Researcher: The target is a DUF3168 domain-containing protein from Psychrobacter, possibly just one domain of it, with this sequence: MDASKLIKSVLDPIVAGRVYPLKVPETAAAIVKGKPYIVYTPITSIDITTDDGHTGHERVPIQIDVYATTYGEANDTMKLALKQISNNIEGAAFDGRSPFPDPDLYRQTADIRIWGTIF

The starting design is a 90-residue minibinder: SMRILRRLLAEIRPLLGDKLKLELLSHPEVPAMIVRVIHPSRRELERYRRRMERIVKRVVEEEVGRRVVIESIEYVPIRKALYFHVRILN

Predicted structure:
Amino acid sequence: MDASKLIKSVLDPIVAGRVYPLKVPETAAAIVKGKPYIVYTPITSIDITTDDGHTGHERVPIQIDVYATTYGEANDTMKLALKQISNNIEGAAFDGRSPFPDPDLYRQTADIRIWGTIF
Amino acid sequence: SMRILRRLLAEIRPLLGDKLKLELLSHPEVPAMIVRVIHPSRRELERYRRRMERIVKRVVEEEVGRRVVIESIEYVPIRKALYFHVRILN
Repeated sequence: MDASKLIKSVLDPIVAGRVYPLKVPETAAAIVKGKPYIVYTPITSIDITTDDGHTGHERVPIQIDVYATTYGEANDTMKLALKQISNNIEGAAFDGRSPFPDPDLYRQTADIRIWGTIF
Repeated sequence: SMRILRRLLAEIRPLLGDKLKLELLSHPEVPAMIVRVIHPSRRELERYRRRMERIVKRVVEEEVGRRVVIESIEYVPIRKALYFHVRILN
């Protein structure tokens, strides 16, 4: 199961399809202007004590970011996003969320883990 | 992904020691990535910033087979990490 495609399909309805991997492409800059949008990013990690990676049968850690022009909209959009994930992705785990600094917009970030593969 | 991370670990570990953690944020359809170098000491991260920039650029270029630019480097206090924003060129 492709975790990236699953996340996009689940979140698209919340923001009229303004869901992007890693960053908003230049071709979408006008589309997202003044509107809430979502960025998601799968994470791969390693440290000195472990040589961890994804085997394709583990939960994939994914960072979800919501950007909006107001704090309330960012907060509400994130609430809806997490609810959509909870309702539509069986076995999703939620590690937390918080406001995150951004120079131009209000940003909320959440860390989730879902079953699937990294592409 | 893991090839990049293993190489970065091998080259950055001599600088930062055993408390080092690395994360790679990437997507195959996006010509960009973020390399996070995580360490509890901001001072140590800043001490080796330029050296790590050169390491990240070289390793990523060699593994992806394309030229890259390090567009920006930022310290993110709540994550105790330097973020290397990498753009992959044509």

How does it sit?

Modeller: All structures and outcomes here are computed, and none is measured. The binder's first strand pairs with a target strand, binder Leu22 and Leu24 making backbone hydrogen bonds to target Ile46 and Thr44. Its first helix covers the same stretch. Further along, binder Val30 rests on target Pro21, Leu22 and Lys23, Val76 and Ile78 lie against target Phe100, and Arg36 and Arg79 hydrogen-bond to target Gln63.

Researcher: The first trial makes the binder mutations Leu5Asn and Leu20Glu. Better or worse?

Modeller: Worse than the starting design, in the prediction. Leu5, in the first helix, packs against target Thr44, Ser45 and Ile46, while Leu20, in a loop, only grazes target Asp47 and Ile48. The variant has no reliable pose. Losing nonpolar cover or putting an acid near Asp47 could each be responsible.

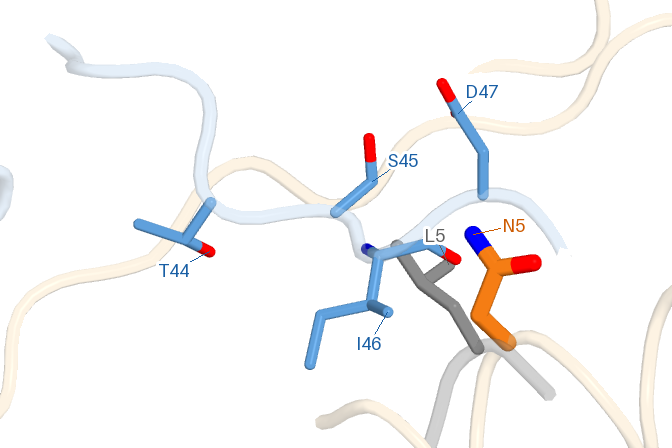
Leu5Asn beside target Thr44 to Asp47, with the old side chain gray, the new one orange and the target blue. Throughout, dashed lines are the polar contacts of just the one model drawn; the description keeps to bonds found in a majority of the models.

Researcher: Are Leu5Tyr and Val30Glu harmful or helpful?

Modeller: Very harmful, the model predicts, and it cannot place the binder with confidence. Tyrosine may be too bulky for Leu5's spot, and glutamate brings charge to a loop position that packs on target Pro21 and Leu22. Their effects can't be separated.

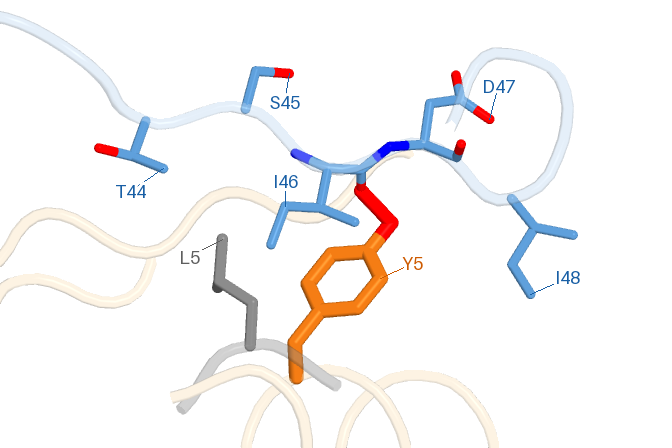
Leu5Tyr with target Thr44 to Ile48.

Researcher: Would Arg13Lys with Glu23Thr compromise the hold?

Modeller: Probably, since the predicted result is worse and the pose uncertain. Arg13, in the first helix, leans on target Ile48, and Glu23, in the pairing strand, on target Ile43 and Ser45. Either replacement might fit less well.

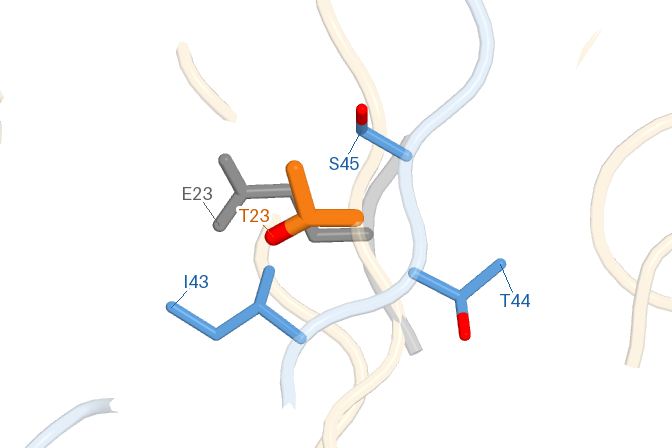
Glu23Thr with target Ile43, Thr44 and Ser45.

Researcher: How do Glu23Asp and Ile78Phe compare with the incumbent?

Modeller: They are predicted to bind about the same, so the starting design stays. Asp23 keeps target Ile43 and hydrogen-bonds to Ser45. Phe78, in a loop, adds target Ser98 and Thr109 to the Phe100 contact. Binder Leu25 also reaches target Gln63, but His27 loses its hydrogen bond to target Ser4. Gains and losses may cancel.

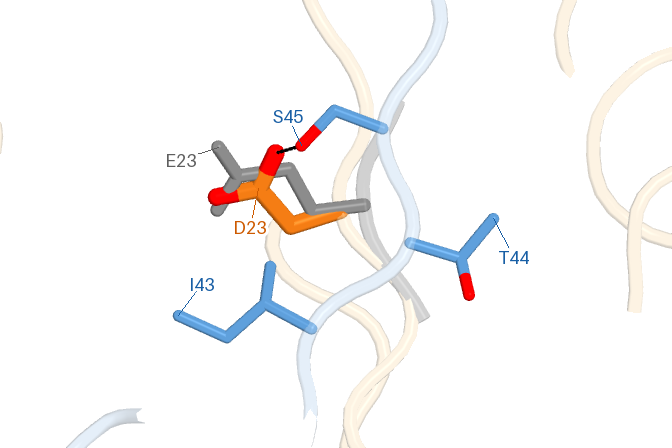
Glu23Asp with target Ile43, Thr44 and Ser45.

Researcher: Do Glu74Arg and Ile78Phe help or harm?

Modeller: They help in the prediction, and both enter the incumbent. Glu74, in the third strand, has no steady target contact, whereas Arg74 packs on target Phe100 and hydrogen-bonds to the backbone of Pro101, despite the like charge of target Arg107 nearby. Phe78 touches target Thr109 as well as Phe100. Fuller coverage of that exposed ring plausibly helps, though neither mutation is isolated.

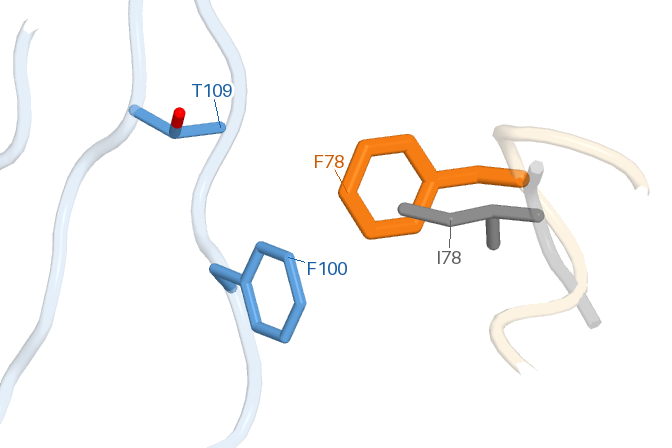
Ile78Phe with target Phe100 and Thr109.

Researcher: Would Leu20Tyr and Glu23Leu loosen the grip?

Modeller: Very likely; the computed outcome is far worse, with no dependable pose. Leucine removes a polar group beside target Ser45, and tyrosine adds bulk where Leu20 hardly meets the target. Either could be the cause.

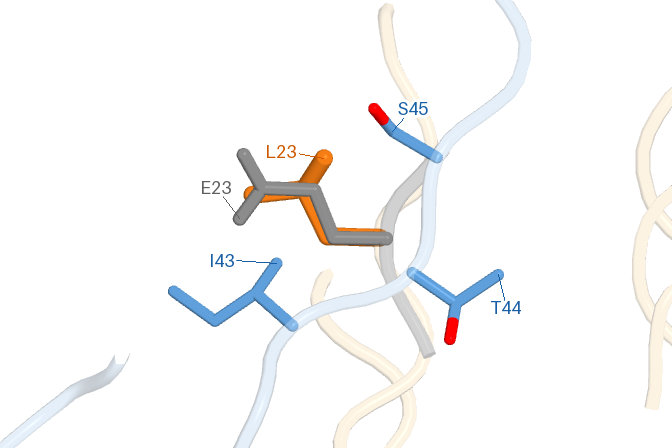
Glu23Leu with target Ile43, Thr44 and Ser45.

Researcher: Where do Arg6Ser and Arg79Ile stand?

Modeller: Far below the incumbent in predicted binding, and without a settled pose. Arg6, in the first helix, forms a salt bridge with target Asp51 at the start but only brushes Ile46 in the incumbent. Loop residue Arg79 hydrogen-bonds to target Gln63 and Thr109 and pairs with Asp111. Isoleucine can do none of that, though Ser6 may share the blame.

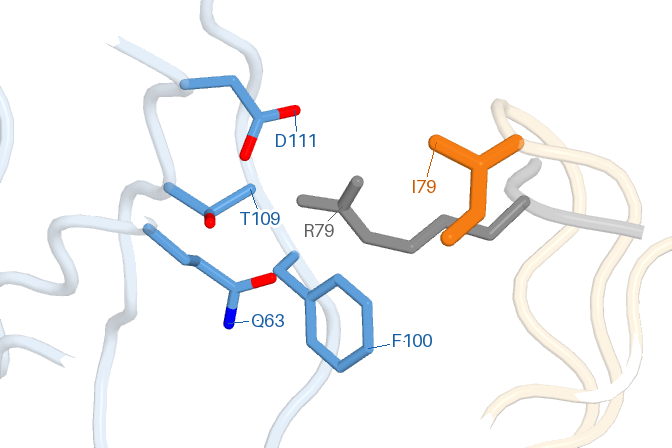
Arg79Ile with target Gln63, Phe100, Thr109 and Asp111.

Researcher: Is Leu24Tyr alone helpful or harmful?

Modeller: It is predicted to be severely harmful, leaving no trustworthy pose. Leu24 bonds to target Thr44 through its backbone, which tyrosine could also do. My inference is that the ring fits poorly and disturbs the strand.

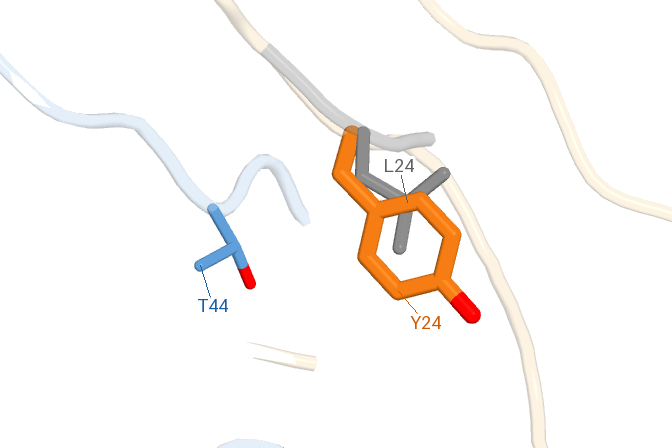
Leu24Tyr with target Thr44.

Researcher: Would Leu25Glu and Met33Asn weaken the hold?

Modeller: Yes, greatly, according to the model, which finds no convincing placement. Leu25, in the pairing strand, covers target Thr41 and Ile43, a surface likely to suit a charge poorly. Met33, in the second strand, scarcely touches target Leu22, but changing it could affect the binder's own fold.

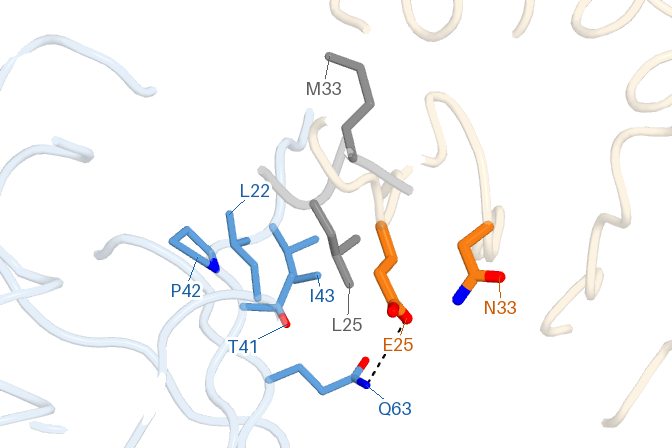
Leu25Glu and Met33Asn with target Leu22, Thr41, Pro42, Ile43 and Gln63.

Researcher: Better or worse with Leu20Val and Leu24His?

Modeller: Worse, as modelled. His24 keeps the backbone bond to target Thr44, and Val20 grazes only Asp47. Binder Arg6 gains a salt bridge to target Asp52, while binder Leu9 and Asp18 pick up target Asp47 and Ile48 respectively. The contacts don't explain the decline.

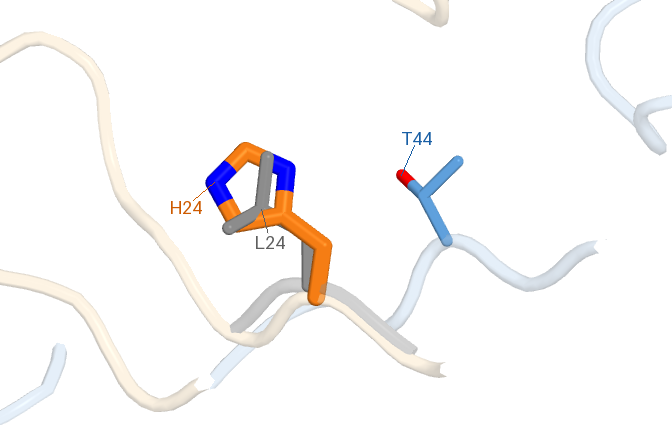
Leu24His with target Thr44.

Researcher: What is the effect of Ala32Tyr with Arg36His?

Modeller: The predicted harm is large, and the pose is unresolved. Both are in the second strand, where Ala32 lightly touches target Leu22 and Lys23 and Arg36 hydrogen-bonds to target Gln63. Tyrosine may crowd the site, or histidine may fall short of Gln63.

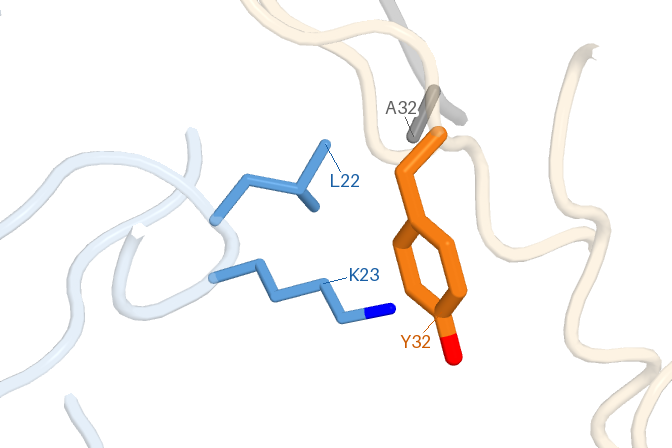
Ala32Tyr with target Leu22 and Lys23.

Researcher: Would Leu20Asn and Ala32Glu compromise the hold?

Modeller: They are expected to, and no firm pose emerges. Both original residues barely meet the target. Glutamate might seem suited to target Lys23, but like tyrosine it is larger than alanine, so space may be short. Asn20 could equally be the cause.

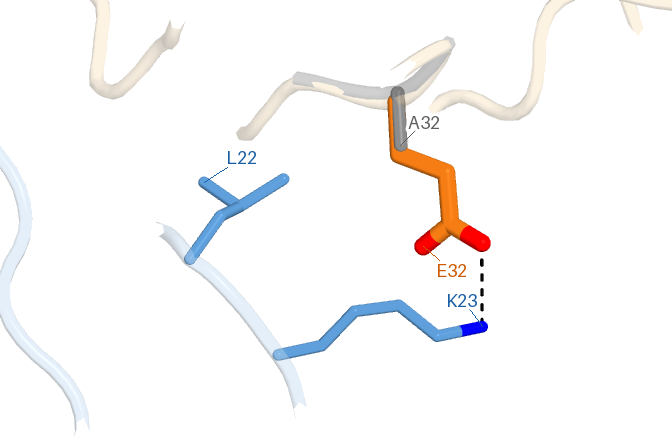
Ala32Glu with target Leu22 and Lys23.

Researcher: How do Leu20Met and Leu24Tyr fare?

Modeller: Far worse than the incumbent in predicted binding, with no reliable pose. Tyr24 alone has that effect at the pairing with target Thr44, so this says little about Met20 beyond its failure to compensate.

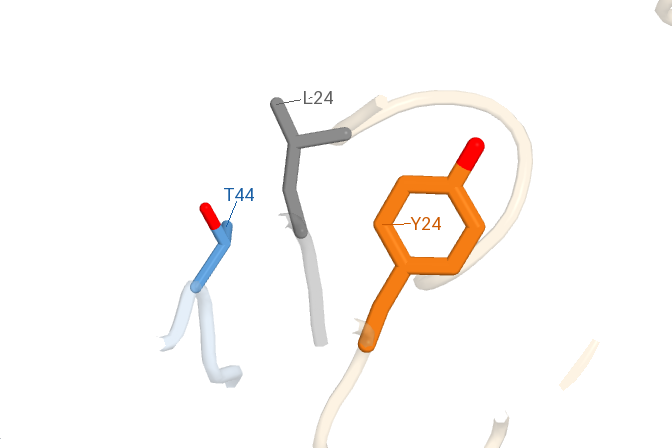
Leu24Tyr with target Thr44.

Researcher: Does Arg6Asn by itself help or hurt?

Modeller: It hurts in the prediction, and the placement becomes uncertain. Arg6's slight contact with target Ile46 doesn't explain that. Its charge may complement target Asp51 and Asp52, or arginine may simply support the helix better.

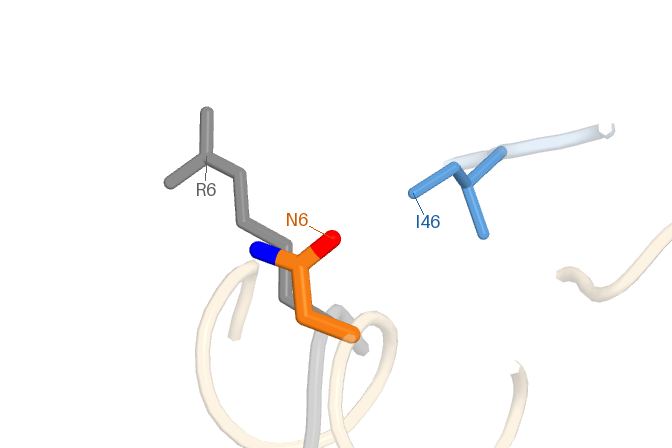
Arg6Asn with target Ile46.

Researcher: Would Val64Thr and Phe78Tyr cost any grip?

Modeller: Probably, as the computed result is worse. Position 64, in the second helix, has no steady target contact either way. Tyr78 keeps target Phe100 but loses Thr109, and binder Arg79 loses its hydrogen bonds to target Gln63 and Thr109. The added hydroxyl may shift this loop, though Thr64 could act through the fold.

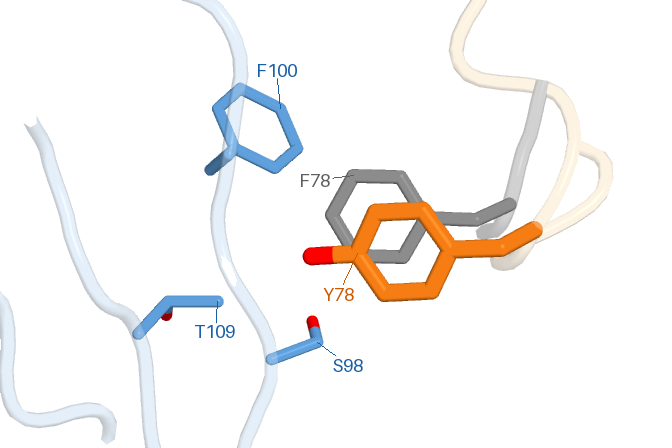
Phe78Tyr with target Ser98, Phe100 and Thr109.

Researcher: Is Glu23Asp alone better or worse?

Modeller: It is predicted to bind better, and it joins the incumbent. Glu23 only packs against target Ile43 and Ser45, while Asp23 keeps Ile43 and hydrogen-bonds to Ser45. Binder Asp18 also gains target Ile48. The shorter acid seems well placed for the serine hydroxyl. Its earlier trial, paired with Ile78Phe and lacking Arg74, was neutral, so context may matter.

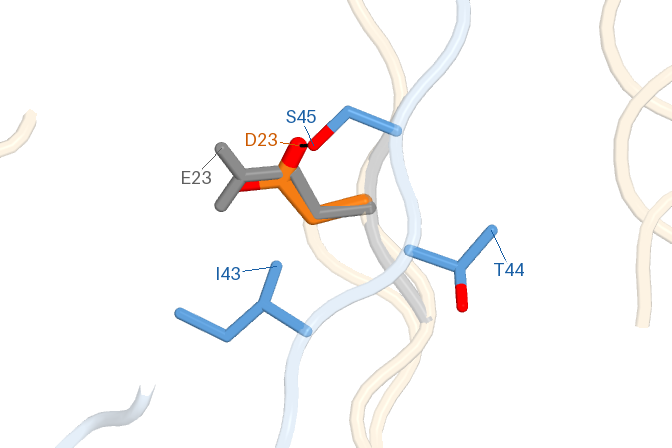
Glu23Asp with target Ile43, Thr44 and Ser45.

Researcher: Are Leu9Phe and Arg51Glu harmful or helpful?

Modeller: Harmful, the model says. In the first helix, Leu9 packs on target Ile46 and Ile48, and Phe9 adds Asp47. Binder position 51, in the second helix, has no steady target contact before or after. The contacts leave the loss unexplained, though reversing a charge could unsettle the binder.

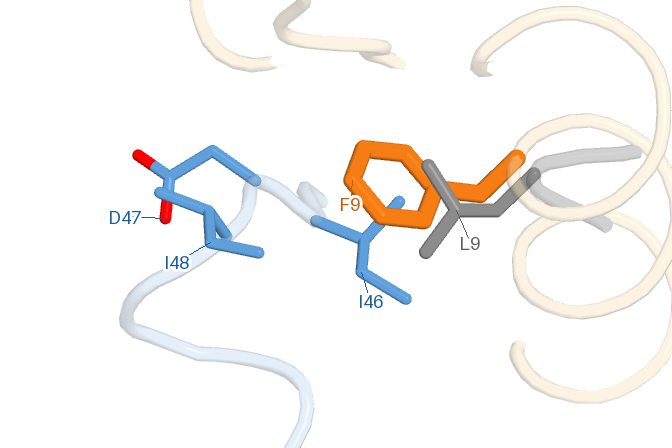
Leu9Phe with target Ile46, Asp47 and Ile48.

Researcher: Would Leu9Phe with Tyr83Glu compromise the hold?

Modeller: Unlikely; the hold is predicted to tighten, and both are kept. Phe9 again spans target Ile46 to Ile48. Tyr83, in the fourth strand, skims target Gln63 and Phe100, while Glu83 has no steady contact. Since Phe9 appears in both a loss and a gain, its partner mutation evidently matters, and the ring can't take sole credit.

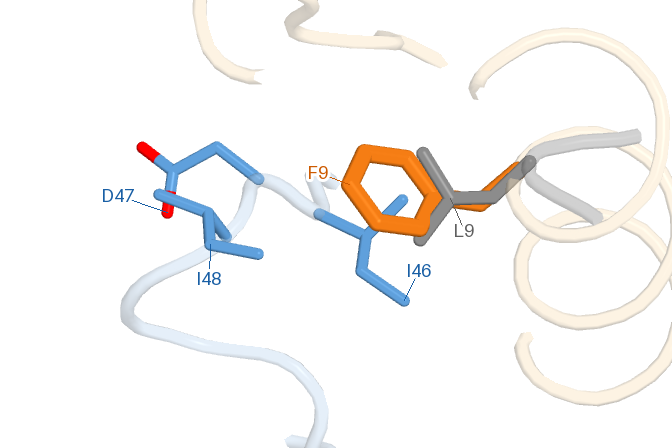
Leu9Phe with target Ile46, Asp47 and Ile48.

Researcher: Which design is best overall?

Modeller: That one, carrying Leu9Phe, Glu23Asp, Glu74Arg, Ile78Phe and Tyr83Glu. It is predicted to bind far better than the start, with a confidently modelled interface. Its sequence is: SMRILRRLFAEIRPLLGDKLKLDLLSHPEVPAMIVRVIHPSRRELERYRRRMERIVKRVVEEEVGRRVVIESIRYVPFRKALEFHVRILN

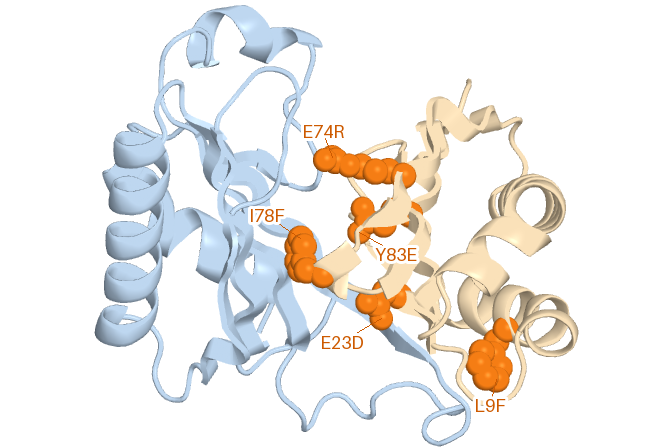
The final complex, with the target pale blue, the binder pale orange and side chains that differ from the start as orange spheres.

Researcher: What does this target want from a binder?

Modeller: The predictions favor backbone pairing with target Thr44 and Ile46, with leucine at binder position 24 and a short hydrogen-bonding acid at 23 for target Ser45. Around that strand they favor nonpolar cover from binder Leu5, Phe9 and Leu25, with Val30 against target Pro21 to Lys23. Target Phe100 is best served by binder Arg74, Val76 and Phe78 together, and the polar patch of target Gln63 and Asp111 by the long arginines at 36 and 79.

The clearest things to avoid are tyrosine at binder position 24 and asparagine in place of Arg6. More tentatively, because the evidence comes from paired mutations, the predictions disfavor polar replacements at 5, 25 and 30, larger residues at 32, tyrosine at 78 and shorter side chains at 36 or 79. Extra contacts alone don't ensure better predicted binding.